Mutating a helical minibinder against speckle-type POZ protein

The surface covered here lies toward the C-terminal end of the target, speckle-type POZ protein (SPOP). It consists of helices carrying a mix of nonpolar, aromatic and polar side chains, followed by a loop rich in prolines and basic residues. The binder is a 71-residue minibinder with two helices. All the structures and binding effects below are model predictions, not experimental findings.

Target sequence: MVKCFNLIVLFLICRQNRVEINDVEPEVFKEMMCFIYTDKAPNLDKMADDLLAAADKYALERLKVMCEDALCTSLSVENAAEILILADLHSADQLKTQAVDFINYHAAEVMETAGWKSMVASHPHLVAEAYRSLASAQCPFLGPPRKRLKQS

Starting binder: NHMSEDEIEDERLLEIYYALSMASKGRAIYYQDLWEAYEKNSEDSKEAFKKFAKYADLHYLYLALMAEILN

A model of the two together, with the target as the first chain:
């Protein structure tokens, strides 16, 4: 009975959006409608960022999680700051946590990117959140890390 | 097990960068707390954020230097 739930969501979207549906690009709206009718989003990977925004706006939580998973898989040094901003904007908490962890694991490389430098200027709170996550993970009682002895 | 001269130097550098990372962390946290306590967009808030960012960048730098040695 998956289709019954999706039809209820469609009714609520139509009622809610009699005036506002124009804020979503036609290709994104078509993918969202495909999900509502079929429970599948075959073009999700091509538009995961725009579809995340639509899923958040229209409270399509399963679709939102699918978009978060796709964006998490696509995390790279070059896009991590952009994805963190996107996750924060749309309250995608799991994606936000993964983006912060990725940034802090690859910090030397990420800090050299234009996306990170732009985020320092535009979103200082996200810089602070990422830093606090890094700082809380560094335990002073463990002392300096040790280089592993290599066997030859 | 004998440590090579390079391995001894690596351990010395790891100790130095760790100490610098902990000092930078303490200062970054101090200025982050000031930034959050000051009135938003005040001159004190902006100055605190600049100092926070400086010491956060140093903390990231020292961690990256340690990671390079550990790799």
């Amino acid at each position: 009975m998956v289709k019954c739930f999706n039809l209820i969501v469609l009714f609520l979207i139509c009622r809610q959006n009699r005036v506002e549906i124009n804020d979503v690009e036609p290709e994104v709206f078509k993918e969202m409608m495909c999900f509502i009718y079929t429970d599948k989003a075959p073009n999700l990977d091509k538009m995961a960022d725009d579809l995340l925004a639509a899923a958040d706006k229209y409270a399509l939580e399963r679709l939102k999680v699918m978009c978060e998973d796709a964006l998490c898989t696509s995390l790279s040094v070059e896009n991590a700051a952009e994805i963190l901003i996107l996750a924060d904007l749309h309250s995608a908490d799991q994606l936000k946590t993964q983006a912060v962890d990725f940034i802090n694991y690859h910090a030397a490389e990420v800090m050299e990117t234009a996306g990170w430098k732009s985020m320092v200027a535009s979103h200082p709170h996200l810089v602070a959140e990422a830093y606090r996550s890094l700082a809380s993970a560094q335990c002073p009682f463990l002392g300096p890390p040790r280089k592993r002895l290599k066997q030859s | 097990n004998h440590m090579s001269e390079d391995e001894i130097e690596d351990e010395r550098l790891l100790e130095i960068y760790y100490a610098l990372s902990m000092a930078s962390k303490g200062r970054a946290i101090y200025y982050q707390d000031l930034w959050e306590a000051y009135e938003k967009n005040s001159e004190d808030s902006k100055e605190a954020f600049k100092k926070f960012a400086k010491y956060a960048d140093l903390h990231y730098l020292y961690l990256a230097l340690m990671a390079e040695i550990l790799n």

Each variant is built on the running best and compared with it, beginning with the starting binder. Mutations are always in the binder.

1. When K25L is introduced, predicted binding declines. K25, in the first helix, hydrogen bonds to the backbone of target A135 and Q138 and rests against A135. The variant cannot be placed on the target with confidence. Leucine keeps some nonpolar bulk but has no amino group to offer backbone carbonyls, which is probably what this spot needs.

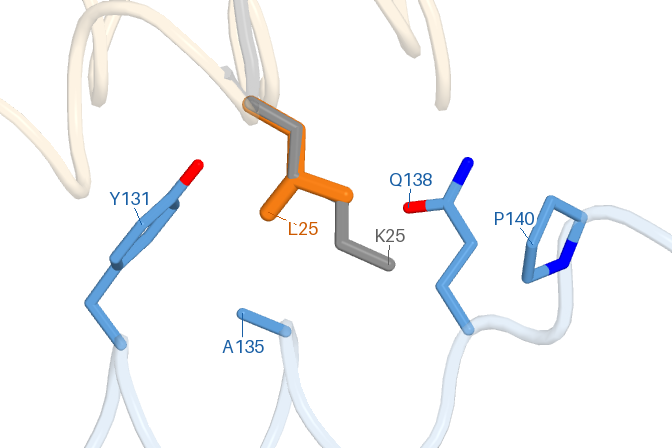
K25L near target Y131, A135 and Q138, with the old side chain in gray, the new one in orange and target residues in blue. Only one of the repeated predictions is pictured each time, with dashes for its possible hydrogen bonds; the discussion ignores those that don't recur across predictions.

2. For D10T/F49L/F52M, the predicted call is much weaker binding. D10 forms a salt bridge with target K147, while in the second helix F49 lies against target P124 and F52 against A128 and Y131. No reliable pose emerges afterward. A charge and two aromatic rings go at once, so the loss cannot be assigned to any one of them.

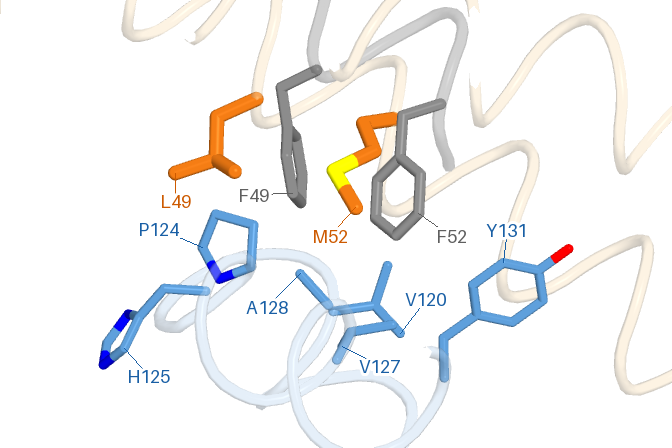
F49L and F52M with target V120, P124, V127, A128 and Y131.

3. The thing to know about Y18R is that it is predicted to weaken the interaction sharply. Y18, in the first helix, covers G143 and P144 of the target loop, and with arginine the binding mode becomes uncertain. A flat ring suits a glycine-proline stretch, and a flexible cation may be a poor substitute, especially with target R146 nearby.

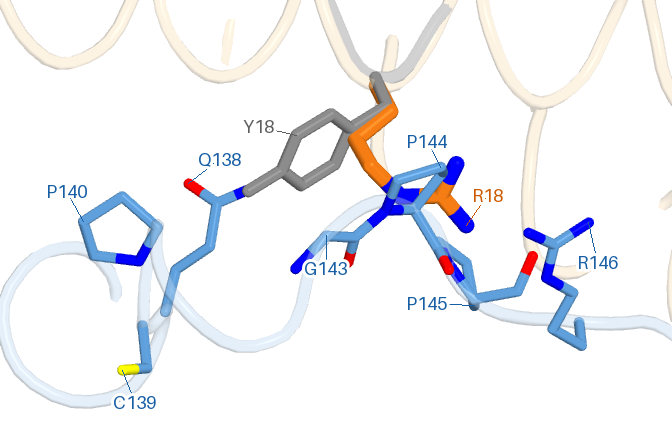
Y18R, laid onto the earlier design's pose, with target G143, P144, P145 and R146.

4. With Y18L/A64V/L70V in place, modelled binding drops steeply. Besides removing the Y18 ring, this shortens L70, which touches target P145 and K147, and enlarges A64, which has no stable target contact. The variant has no dependable pose. The result fits a preference for tyrosine at 18, but either valine could also contribute.

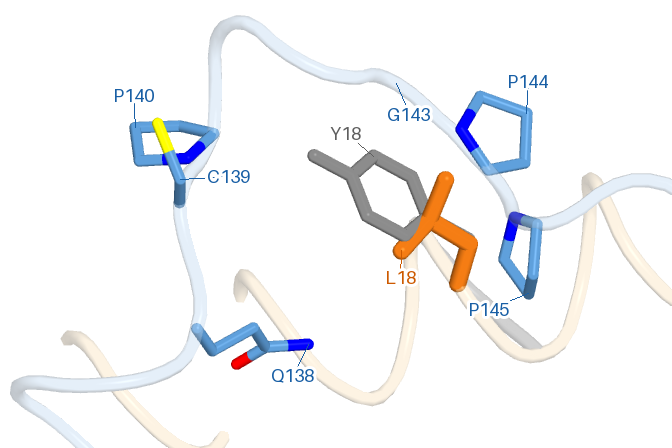
Y18L, laid onto the earlier design's pose, with target P140, G143, P144 and P145.

5. A56L comes out with far weaker predicted binding than the running best. A56, in the second helix, sits directly against target Y131, and the leucine version finds no clear placement. The likely reason is space: where a methyl group already meets the target's ring, a larger side chain may push the helices apart.

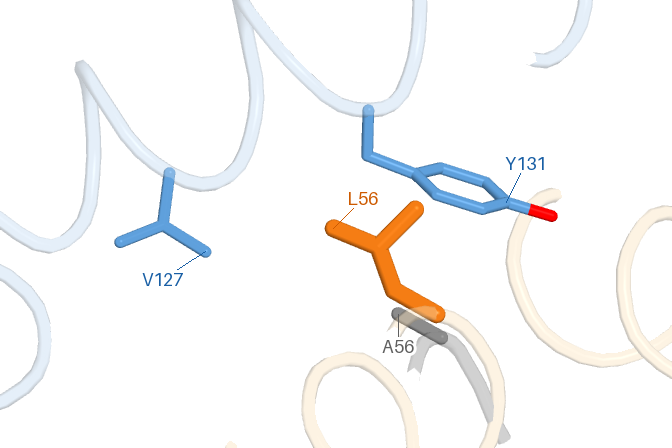
A56L, laid onto the earlier design's pose, with target V127 and Y131.

6. What D57W does, according to the prediction, is weaken the interaction. D57 leans on target M111, and with tryptophan the docking is no longer well defined. An indole beside a methionine sounds attractive, but it may be too bulky for this position, and it also replaces a side chain that is comfortable in water.

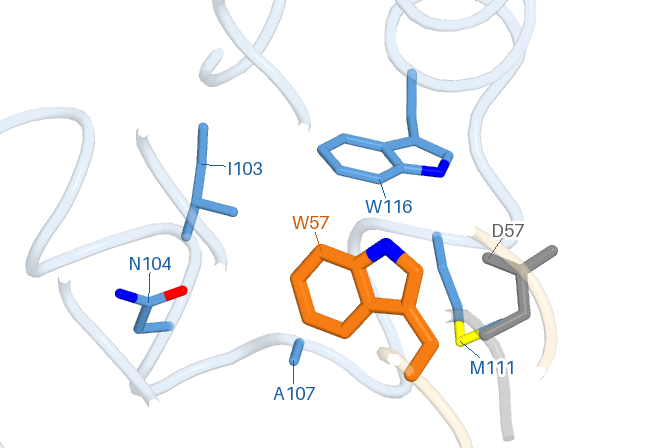
D57W with target N104, A107, M111 and W116.

7. When Y60W is introduced, predicted binding improves. Y60, in the second helix, hydrogen bonds to target N104 and contacts A107, M111, Y131 and L134. W60 keeps all of that and also reaches W116, V127 and A130, while binder H59 picks up a contact with target L134. The larger ring appears to fill a hydrophobic pocket more completely, with its NH still available for hydrogen bonding. This variant becomes the running best.

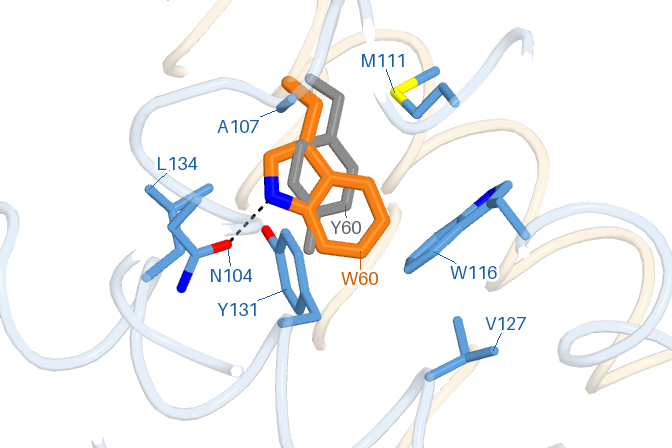
Y60W with target N104, A107, M111, W116, V127, Y131 and L134.

8. For F49M, the computed verdict is a large loss of binding. In the running best, F49 lies across target V120 and P124, whereas the methionine variant gives no trustworthy pose. Being hydrophobic is apparently not enough here, and the broad, rigid face of phenylalanine may be what counts.

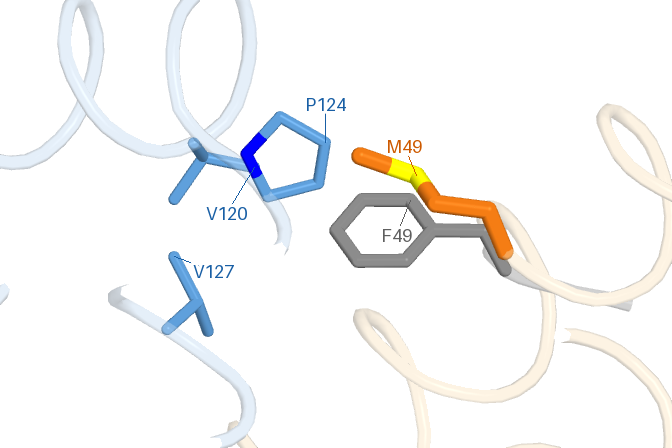
F49M with target V120, P124 and V127.

9. The upshot of E15K/F49R/D57E is a weaker predicted interaction. E15 forms a salt bridge with target R146, while K15 only grazes P144. R49 holds on to target P124 but loses V120, and E57 keeps M111 and adds a hydrogen bond to W116. Elsewhere, binder S21 gains a hydrogen bond to target Q138, F52 gains contact with V127, and E36 loses its salt bridge to R132. The charge reversal and the missing ring plausibly outweigh the gains, though their effects cannot be separated. The contacts do not explain why this variant suffers less than F49M alone.

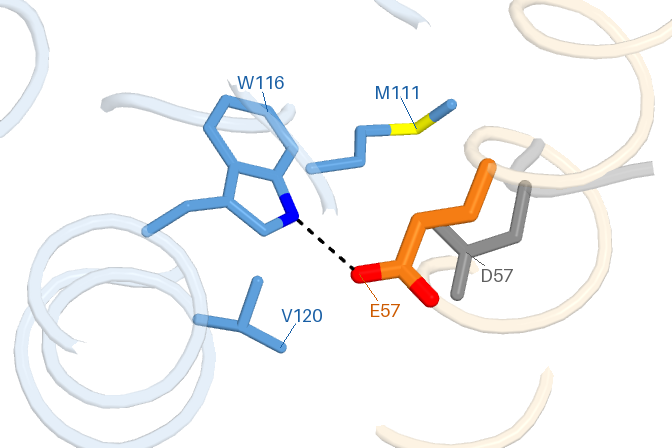
D57E with target M111, W116 and V120.

10. Once D10T/F49K/F52A goes in, predicted binding falls a long way. The mutations remove D10's pairing with target K147, F49's ring over V120 and P124, and F52's ring against A128 and Y131. The resulting pose is too uncertain to read. These are the same positions as in variant 2, and stripping the aromatics from a nonpolar face is a reasonable suspect, though no single mutation is isolated.

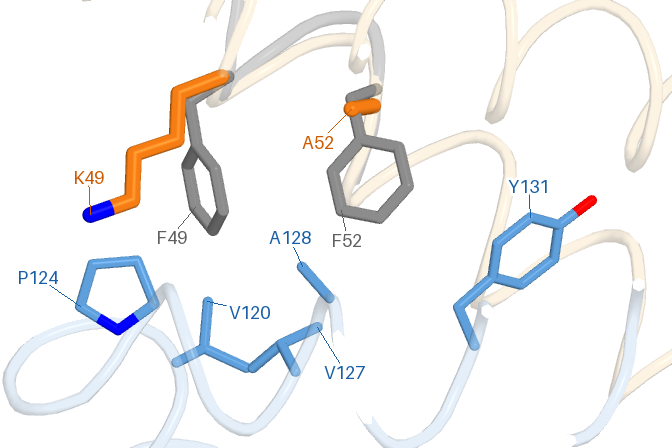
F49K and F52A, laid onto the earlier design's pose, with target V120, P124, A128 and Y131.

11. For E7D, the predicted call is essentially unchanged binding. E7, near the binder's N-terminus, touches target L149, and the shorter aspartate makes no lasting contact. That peripheral touch seems to be worth little. The running best keeps E7.

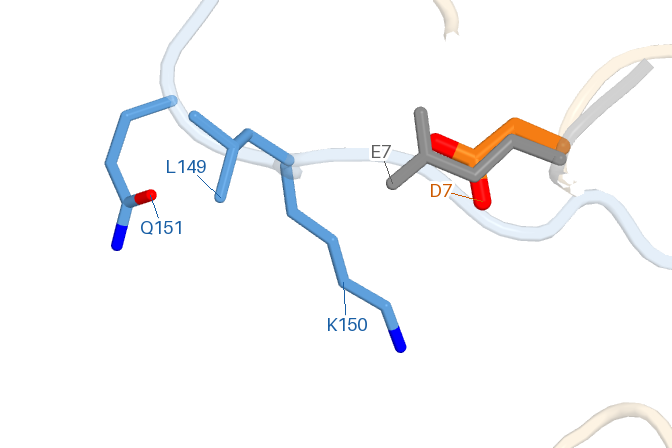
E7D with target L149, K150 and Q151.

12. The thing to know about A53Y is that it is predicted to strengthen the interaction greatly. A53, in the second helix, has no consistent contact with the target. Y53 reaches target V120 and V127 and hydrogen bonds to W116, and binder S21 gains a hydrogen bond to target Q138. Tyrosine seems to fill unused space, with a ring for the valines and a hydroxyl for the indole NH. Unlike A56, this alanine was not already up against the target. A53Y is carried forward.

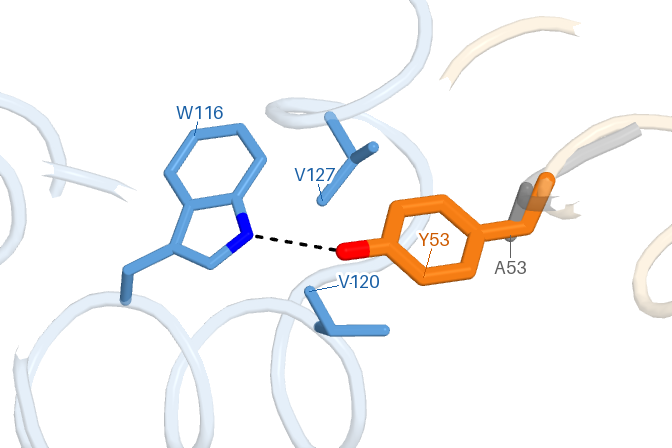
A53Y with target W116, V120 and V127.

13. When Q32V/W35Y/A67S is added, modelled binding improves. In the running best, Q32 in the first helix only brushes target A128, Y131 and R132, whereas V32 settles against A128 and R132. W35 rests on target P124 and A128, and Y35 trades that for a hydrogen bond to the H125 backbone. Position 67 stays clear of the target either way, and binder S21 and H59 both lose their hydrogen bonds to target Q138. Snugger packing at 32 and the new hydroxyl at 35 are plausible causes, but the credit belongs to the set. All three mutations join the running best.

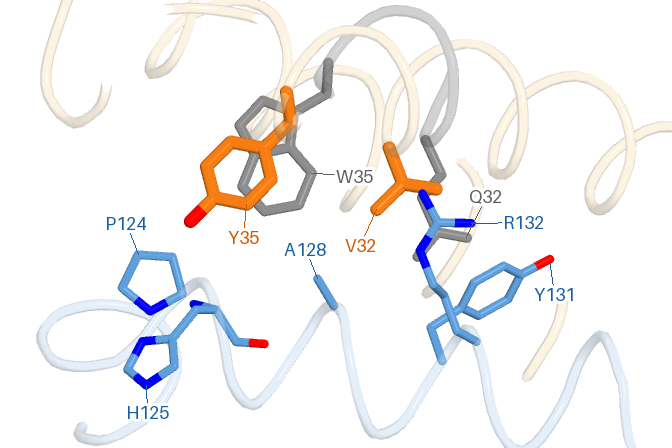
Q32V and W35Y with target P124, H125, A128, Y131 and R132.

14. N71D is computed to bind about as well as the running best. N71, the binder's last residue, hardly meets target K147, and D71 forms no stable contact despite its complementary charge. Elsewhere, binder M3 picks up target L149, D10 touches K147 and S21 regains its hydrogen bond to Q138, with no clear net benefit. A chain end may be too mobile to hold a salt bridge. The mutation is not kept.

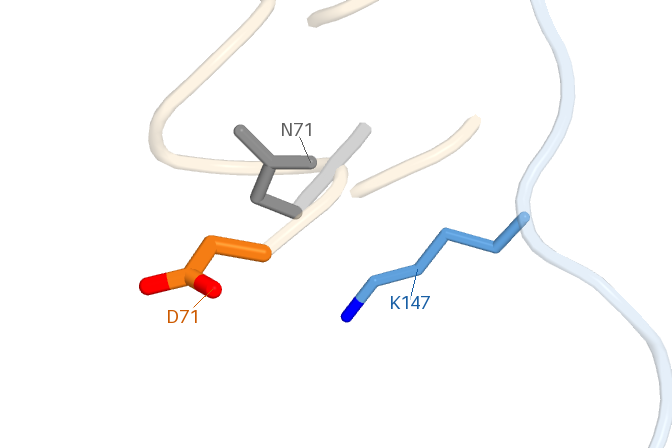
N71D with target K147.

15. As for E36G, it leaves the predicted interaction about where it was. The salt bridge from E36, in the first helix, to target R132 disappears, and the backbone of binder V32 gains a hydrogen bond to that arginine. With binder D33 also available as a partner, R132 may simply have alternatives. The running best retains E36.

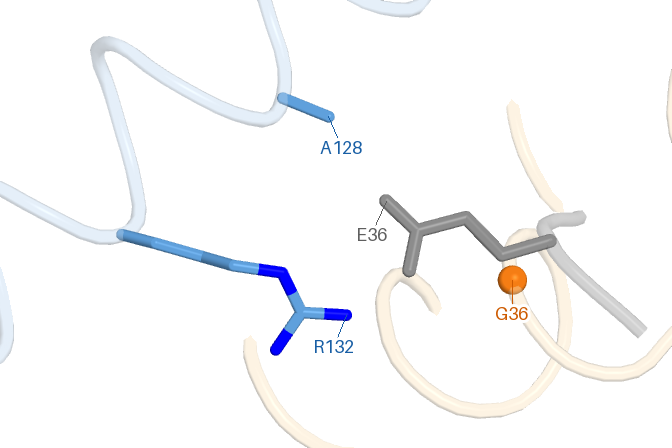
E36G with target A128 and R132.

16. When D10F is introduced, predicted binding holds steady. In this background D10 has no persistent target contact, and neither does F10. A large hydrophobic side chain is unlikely to help when it has nothing to cover. This also hints that the phenylalanine replacements mattered more than D10T in variants 2 and 10, although the background differs. D10 stays.

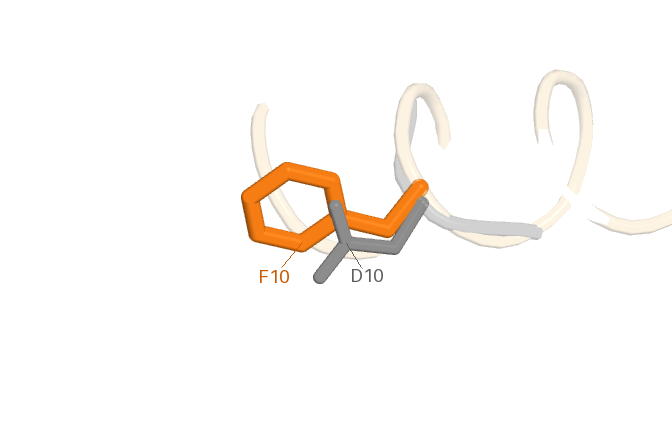
D10F, with the old binder laid onto the new pose and no target residue close enough to be drawn.

17. For A28M, the predicted call is much weaker binding. A28, in the first helix, sits against target Y131, and the methionine variant has no convincing placement. This echoes A56L: both alanines touch the same target ring, and neither seems to have room for a long side chain.

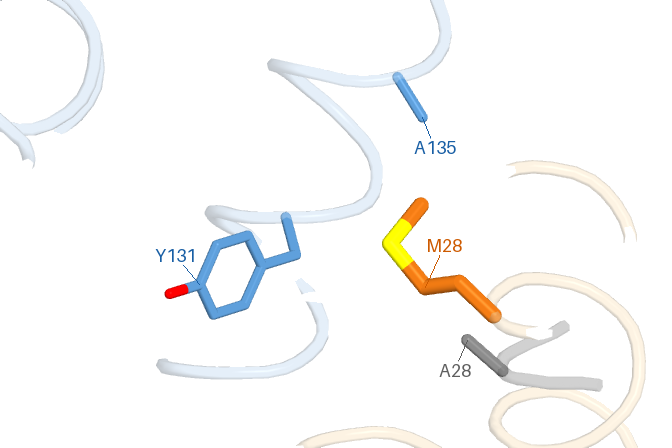
A28M with target Y131 and A135.

18. The effect of F49M in the present running best is a much weaker predicted interaction. F49 now spans target V120, P124 and V127, while M49 keeps only P124. Binder Y53 also loses its hydrogen bond to target W116, H59 loses L134 and W60 loses A130. New hydrogen bonds from binder S21, K25 and H59 to target Q138 do not make up for this. Together with variant 8, it suggests that the F49 ring both covers its own patch and helps seat the second helix.

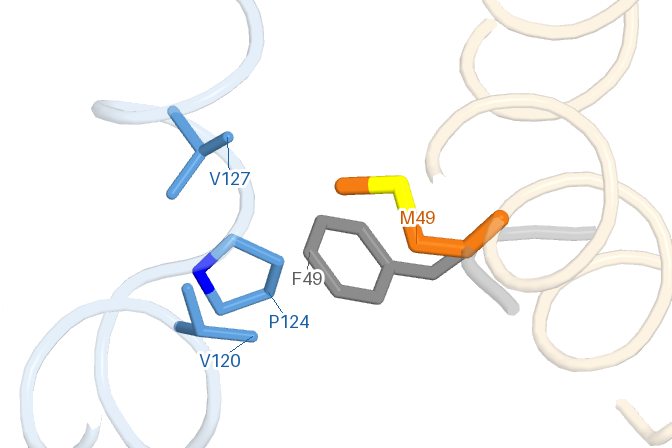
F49M with target V120, P124 and V127.

The best design overall is variant 13, which carries Q32V/W35Y/A53Y/Y60W/A67S relative to the start. Its predicted binding is far better than the starting binder's, and its interface is modelled with confidence.

Final binder: NHMSEDEIEDERLLEIYYALSMASKGRAIYYVDLYEAYEKNSEDSKEAFKKFYKYADLHWLYLALMSEILN

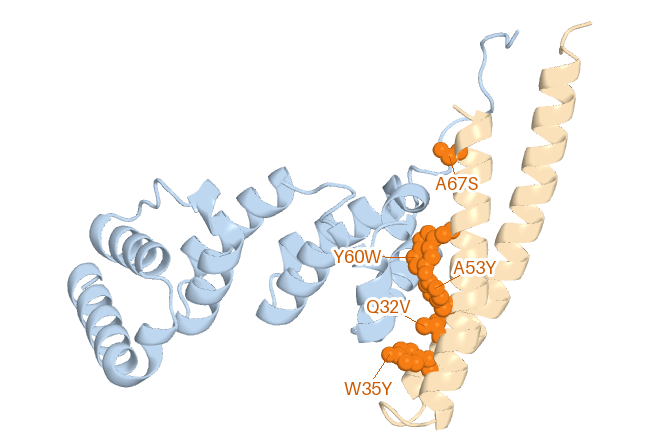
The whole final complex, with the target in pale blue, the binder in pale orange and the side chains that differ from the start as orange spheres.

So what does this target want? The predictions favor aromatic side chains on the binder's second helix, fitted to the target's helical face. That means tryptophan at 60 for the pocket lined by target A107, M111, W116, V127, A130, Y131 and L134, tyrosine at 53 to reach W116 and the nearby valines, and phenylalanine at 49 over V120, P124 and V127. F52 also belongs to this face, although it is never mutated alone. Around target Y131, which binder H59 hydrogen bonds to, they favor keeping small alanines at 28 and 56.

On the first helix, the predictions favor lysine at 25 for the target backbone at A135, and V32 with Y35, as part of a set that includes S67. Tyrosine at 18 is also preferred where tested, even though it is not among the final design's steady contacts. Binder D33 and E36 pair with target R132, but E36 looks dispensable, and the mutations tried alone at 7, 10 and 71 make little predicted difference. The things to avoid are crowding target Y131, giving up the ring at 49, putting leucine at 25 or arginine at 18, and placing tryptophan at 57. Added bulk pays off in these models where there is unfilled nonpolar surface within reach.